Recognizing a bacterial acetyltransferase with a helical minibinder

The surface considered here, on a putative bacterial N-acetyltransferase, mixes chemistries that make different demands of a partner. Tryptophans, leucines and prolines offer nonpolar area to bury, but they lie among glutamates and arginines whose charges are costly to take out of water. A 76-residue helical minibinder has to accommodate both. None of the binders described has been made or assayed, so every structure and every effect on binding is a prediction.

Target sequence: MTARFQDRRGRTVEVRPYRPEDRESLLQMYRTFDPAHRAQGIPPLHPLRLVEWVDLLTREGLNVVAIHAGRVVGHAVLMPERDGAYELAIFVHQDYQGAGIGARLIEAVLQVGRERGVRRVWLTVEPWNTRAIAAYRRAGFRRTAADPWEEVWELTLDAPTDQSCGS

Starting binder: MDALAFLENNTPLSPEEREFLSQLRRFYSLQENGDFSAENFFELRRLRHRYSNSIDSPAILEIFFEIYRRYRYGED

Predicted structure:
């Protein structure tokens, strides 16, 4: 699925599933992240770990990207765990934050998840990240655990659809 | 990590908390041997999720976040 929109700065952004051709642009996006904006130690600062980390996500996860001017500017991933739950992670380059791209990435990656039979999604977020929390709440996540360092939010997705749901 | 061993031996812990600490010791050992792989980072996150409602001790969570932050900064 591909969706195009203008962000709040007037930039035309495309959100779509990751393709192998995006790999270098995705790596470049992460290489240009401001270290001060890296939440929870992700993405890794070390260049070799960054490559390993990206290759793991794109190999094992369900991935969507946000594209502006032919370049990756955002990434969302659902990473599987043993009991069938998936962890959601979302990253938007600092030059594109605050413009609605994160919410669109959430919508797109959850839709990919539904199509692939994902039932349970969880994430962690710092309690002070009120923008991200608001976006997760709008997407239907609810908080299931909290401590002073992070909150756990979870969402149950409907089963992969029969024709009445999938349209 | 001296705090991990101290906690295991000197704090009343639930069976779930003991198992969590046992797993944290494994991740700490991997990091001490230079293993900061993305795969082990995600296993650590899965461990936290699995026990998300089972840990009452703030000290255990502080140890978890210390190990977690080492993945964040890549080794200190």

The starting design has no reliably modelled position on the target. It serves as the first parent, and each candidate is compared with the parent, meaning the best design up to that point. Mutations always refer to the binder.

D76N scores below the parent. It neutralizes the side chain of the binder's terminal residue, but neither version settles into a dependable pose, so no contact accounts for the difference.

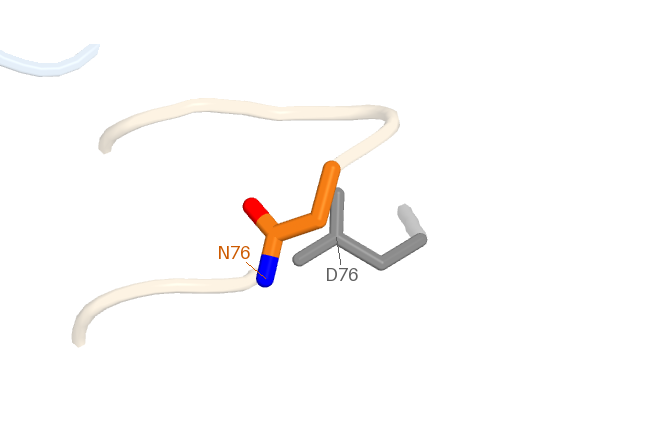
D76N, with the old binder laid onto the new pose and no target residue near enough to draw; close-ups show old side chains in gray, new ones in orange and target residues in blue. Here and below, any dashes link polar atoms that lie close in one sampled model; only those that persist from model to model count as bonds in the text.

With F42H+R45H, predicted binding is reduced. Histidines replace a hydrophobic ring and a positive charge in the binder's third helix. The pose remains uncertain, and the two effects cannot be separated.

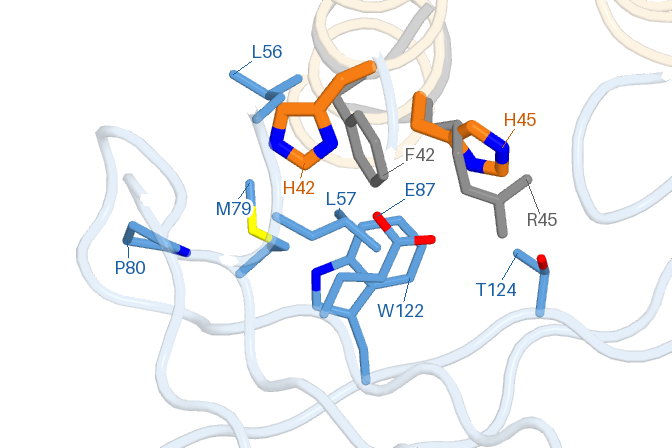
F42H+R45H, with target Leu56, Leu57, Met79, Glu87 and Trp122.

Y68F also scores below the parent. It removes a hydroxyl from the binder's fourth helix and leaves the docking unresolved.

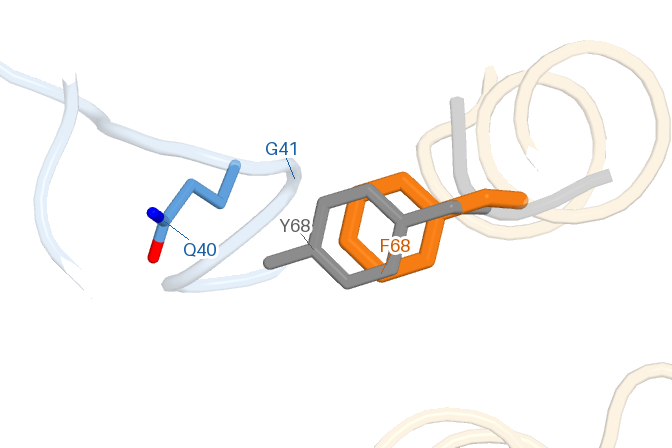
Y68F, with target Gln40 and Gly41.

For A38I, predicted binding is reduced. A branched side chain replaces a methyl group in the third helix, again without a trustworthy complex to interpret.

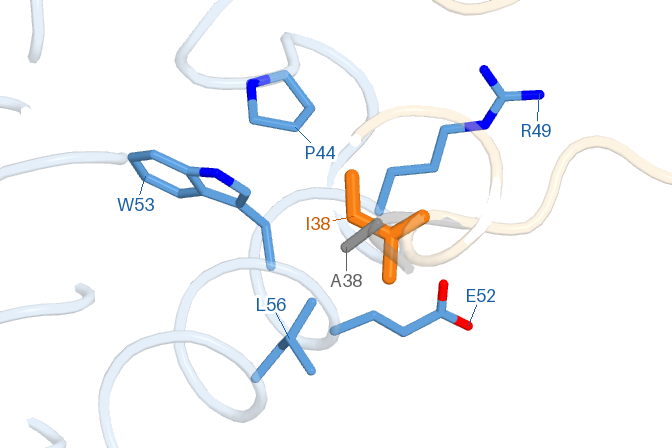
A38I, with target Pro44, Arg49, Glu52, Trp53 and Leu56.

E62Q scores below the parent as well. Exchanging an acid for an amide in the fourth helix does not define a binding mode, and the starting design remains the parent.

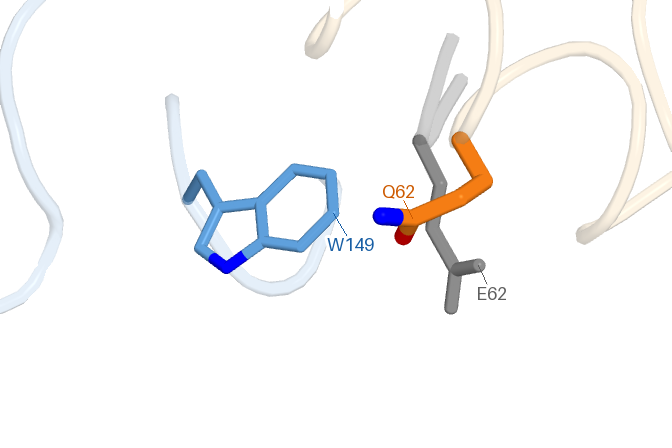
E62Q, with target Trp149.

R72L scores far above the parent. A credible pose now appears, with binder Leu72 resting against Gly41 and Pro44 in a target loop. Glycine and proline present a surface with no charge to complement an arginine, so a leucine probably covers it at a smaller cost in lost hydration. This candidate becomes the parent.

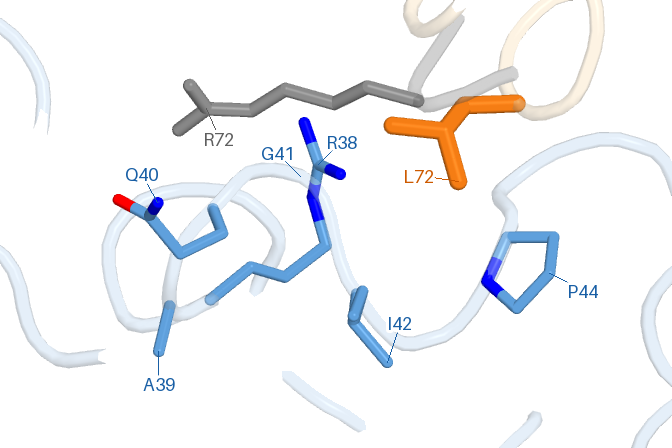
R72L, with target Arg38, Gly41, Ile42 and Pro44.

With S37T+R45K, predicted binding is improved. Binder Thr37 grazes target Glu52, where serine had no consistent contact. Binder Lys45 keeps the arginine's packing and salt bridge with target Glu87 but gives up a hydrogen bond to target Thr124. Elsewhere, binder Tyr71 gains packing against target Pro44 and Arg49, while binder Phe36, Phe41 and Tyr73 lose contacts with target Arg49, Trp53 and Arg38, respectively. The benefit may come from this reseating, though neither mutation can be credited alone. Both are carried forward.

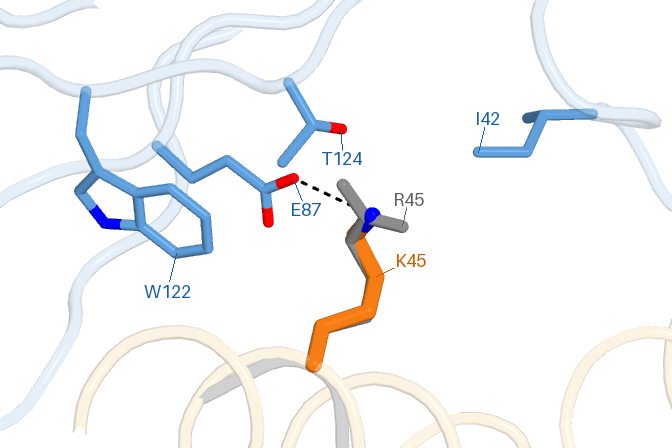
R45K, with target Ile42, Glu87, Trp122 and Thr124.

F42A scores below the new parent. Binder Phe42 fills a hydrophobic patch formed by target Trp53, Leu56, Leu57 and Met79, whereas alanine only just reaches Leu56. Lost nonpolar burial is the likely cause, and a new salt bridge from binder Asp76 to target Arg49 does not make up for it.

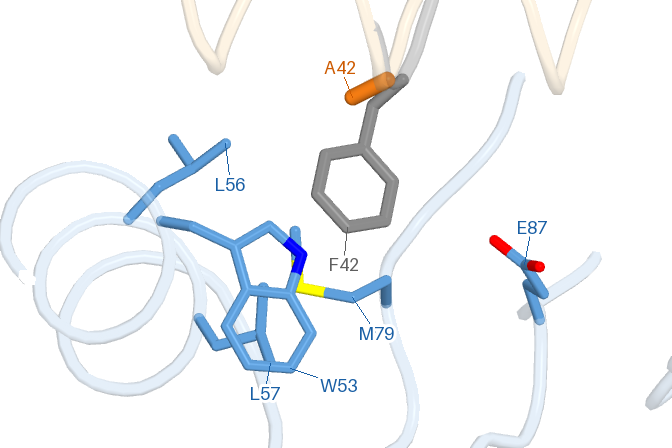
F42A, with target Trp53, Leu56, Leu57 and Met79.

For A38E, predicted binding is greatly reduced, and the complex no longer has a reliable pose. In the parent, binder Ala38 lies against target Glu52 and Leu56, close enough for its backbone to hydrogen bond to Glu52. A glutamate would bring both bulk and a like charge into that narrow space.

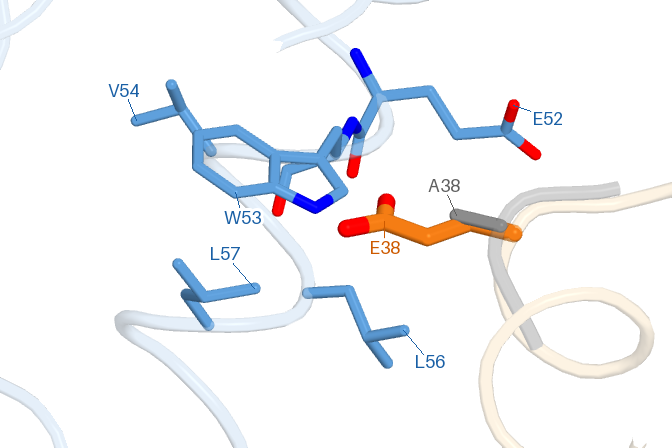
A38E laid onto the earlier design's pose, with target Glu52, Trp53 and Leu56.

E62P+Y73R scores below the parent. Binder Pro62 packs against target Trp149, which the glutamate only brushed. Binder Arg73 loses the tyrosine's packing on target Gly41 and Leu45 and merely skims target His46, while binder Tyr71 loses its contact with target Pro44 and its backbone hydrogen bond to target Arg49. Either a looser hold on the loop or the strain of proline within a helix could be responsible.

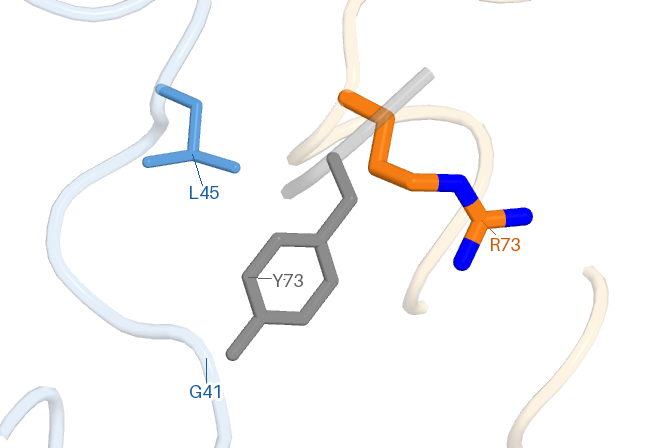
Y73R, with target Gly41 and Leu45.

With T37I+H49N, predicted binding is sharply reduced. Binder Ile37 packs more fully on target Glu52 than threonine does. Binder Asn49 still touches target Trp122, but lacks the histidine's hydrogen bonds to target Glu81 and Glu154. The shorter amide may fail to reach these carboxylates, although a nonpolar isoleucine against Glu52 could also be costly.

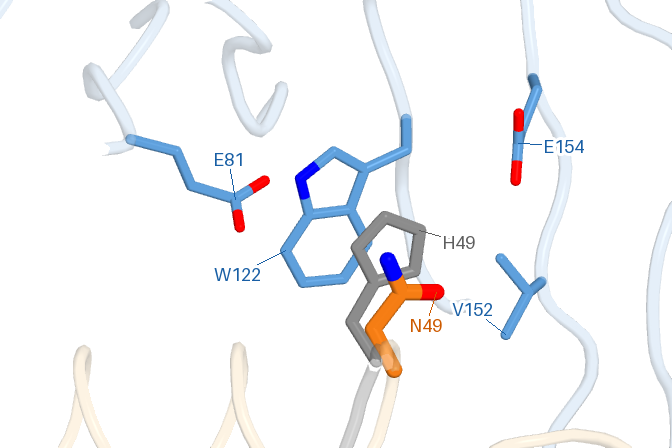
H49N, with target Glu81, Trp122, Val152 and Glu154.

A38L scores far below the parent. The snug fit of binder Ala38 against target Glu52 and Leu56 gives way to an undefined pose. Leucine is uncharged, so repulsion cannot be the general explanation at this position. Size is the more likely limit, which also fits the earlier results with glutamate and isoleucine.

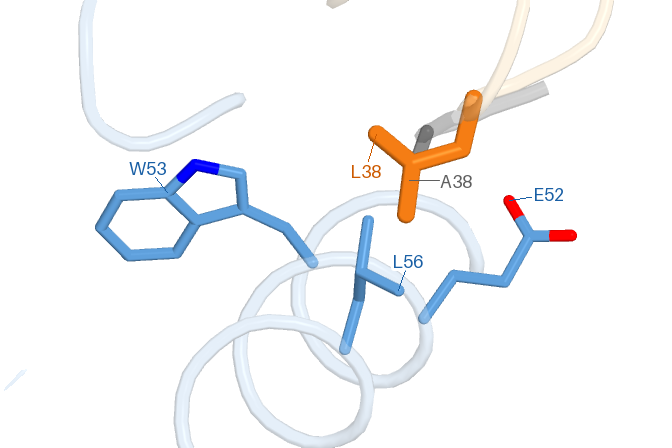
A38L, with target Glu52, Trp53 and Leu56.

For F41L+D76E, predicted binding is greatly reduced. Binder residue 41 makes only glancing contact with target Trp53 in either form. Binder Glu76 loses the backbone hydrogen bond that Asp76 makes to target Arg49, and binder Tyr71 lets go of both Arg49 and Pro44. New contacts from binder Phe36 to target Arg49 and binder Glu43 to target Arg82 do not compensate. Two conservative mutations thus appear to unseat the binder's C-terminal end, though their shares are unknown.

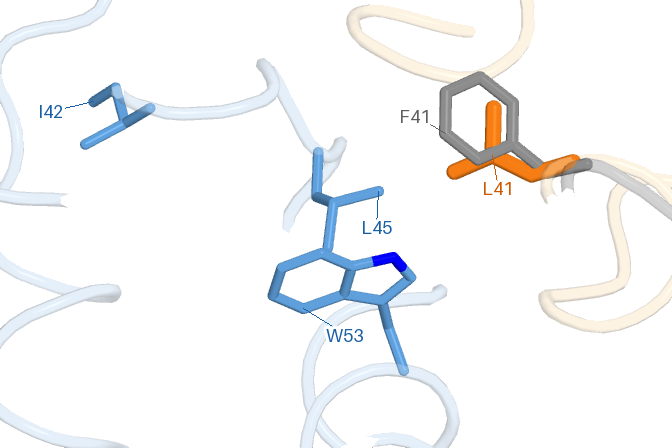
F41L, with target Ile42, Leu45 and Trp53.

Y71I scores far below the parent. Binder Tyr71 packs against target Pro44 and Arg49 and hydrogen bonds to Arg49 through its backbone, while isoleucine holds no lasting contact. Binder Leu61 also leaves target Trp149. A broad, flat ring probably suits the proline and arginine better than a short, branched chain does.

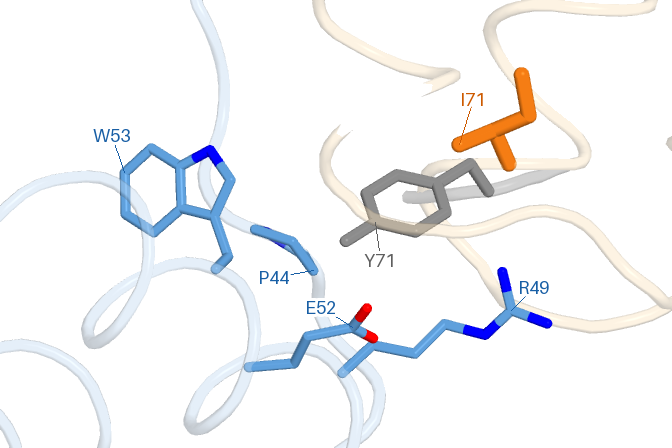
Y71I, with target Pro44, Arg49, Glu52 and Trp53.

With F42Y+F65H, predicted binding is improved. Binder Tyr42 retains the packing on target Leu56, Leu57 and Met79, and now meets target Trp53 through a hydrogen bond. Binder His65 lies against target Trp149 and Glu150, as the phenylalanine did. Binder Glu39 moves away from the like charge of target Glu52, also giving up packing on target Leu56 and a salt bridge to target Arg59. Both mutations keep an aromatic ring while adding polarity, which plausibly suits nonpolar patches with polar edges, but neither is tested alone. This candidate becomes the parent.

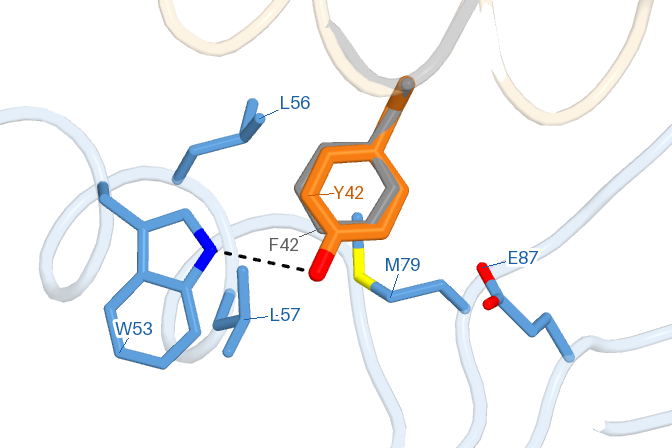
F42Y, with target Trp53, Leu56, Leu57 and Met79.

T37S+H65R scores below the parent. Binder Ser37 grazes target Glu52 much as threonine does. Binder Arg65 stays on target Trp149 but loses target Glu150, forming no salt bridge despite the opposite charge. Packing is also lost between binder Leu61 and target Asp147, and between binder Tyr71 and target Pro44 and Arg49. A compact ring may fit position 65 better, but the serine could contribute to the decline.

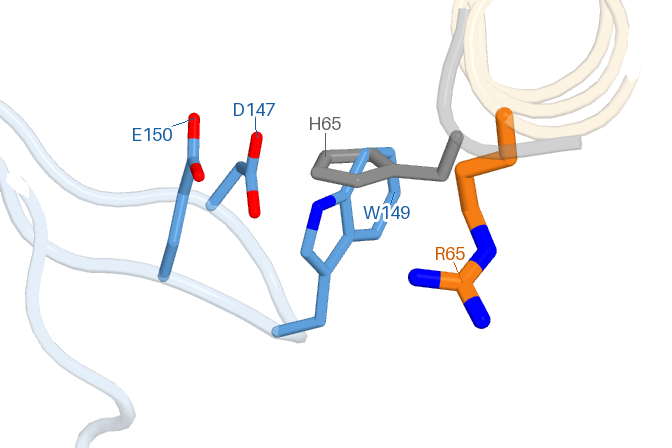
H65R, with target Asp147, Trp149 and Glu150.

For Y73L, predicted binding is essentially unchanged. Binder Tyr73 packs on target Ile42 and Leu45, while leucine makes only light contact with Leu45. Binder Glu39 regains its contacts with target Leu56 and Arg59. Either these offset the loss or the ring at 73 contributes little, and the parent keeps its tyrosine.

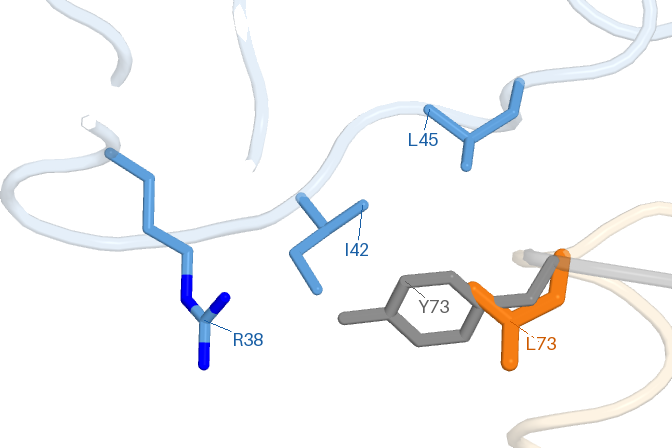
Y73L, with target Arg38, Ile42 and Leu45.

Y71V scores far below the parent. Binder Val71 scarcely reaches target Arg49, losing the tyrosine's packing and backbone hydrogen bond, and neighboring Leu72 loses its backbone pairing with target Leu45. Binder Glu39 again recovers its contacts, to no avail. Taken with the isoleucine result, this suggests that the ring at 71 holds the adjoining backbone in register with the target loop.

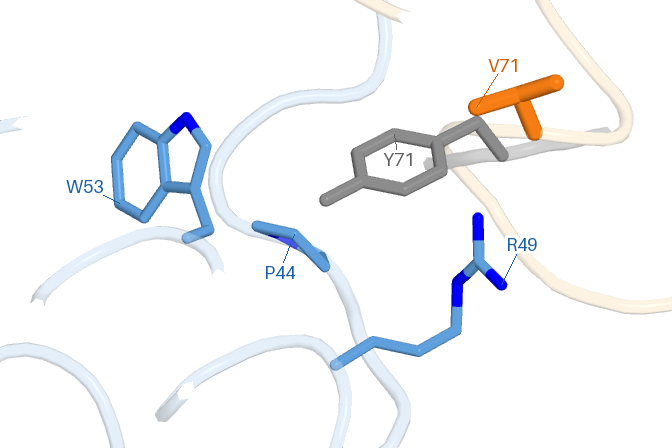
Y71V, with target Pro44, Arg49 and Trp53.

The best design overall carries S37T+F42Y+R45K+F65H+R72L. It scores far above the starting design, and its interface is predicted with confidence.

Final binder: MDALAFLENNTPLSPEEREFLSQLRRFYSLQENGDFTAENFYELKRLRHRYSNSIDSPAILEIFHEIYRRYLYGED

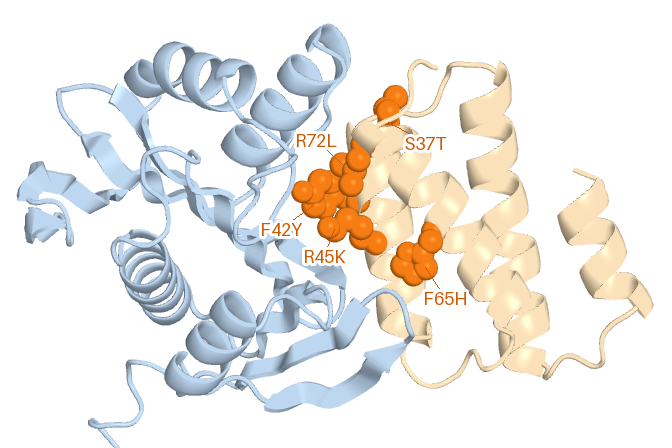
The final complex, with the target in pale blue, the binder in pale orange and side chains that differ from the start as orange spheres.

The predictions favor a binder that engages this target with two helices. On the fourth helix, they call for a nonpolar leucine at 72 against target Ile42 and Pro44, and a tyrosine at 71 against target Pro44 and Arg49, with backbone hydrogen bonds to target Leu45 and Arg49 alongside. On the third helix, they favor alanine at 38, close against target Glu52, Trp53 and Leu56, and a large aromatic at 42 on the patch around target Leu56, Leu57 and Met79.

The acidic part of the site is modelled with polar partners: binder Lys45 for target Glu87, binder Arg48 for target Asp147, and binder His49 for target Glu81 and Glu154. Binder Leu61 and His65 cover target Trp149. These choices, like tyrosine over phenylalanine at 42, rest on paired mutations or on contacts alone and are less certain. Position 73 tolerates leucine. The clearest things to avoid, by these predictions, are added bulk at 38, loss of the ring at 42, a small branched residue at 71 and arginine at 72.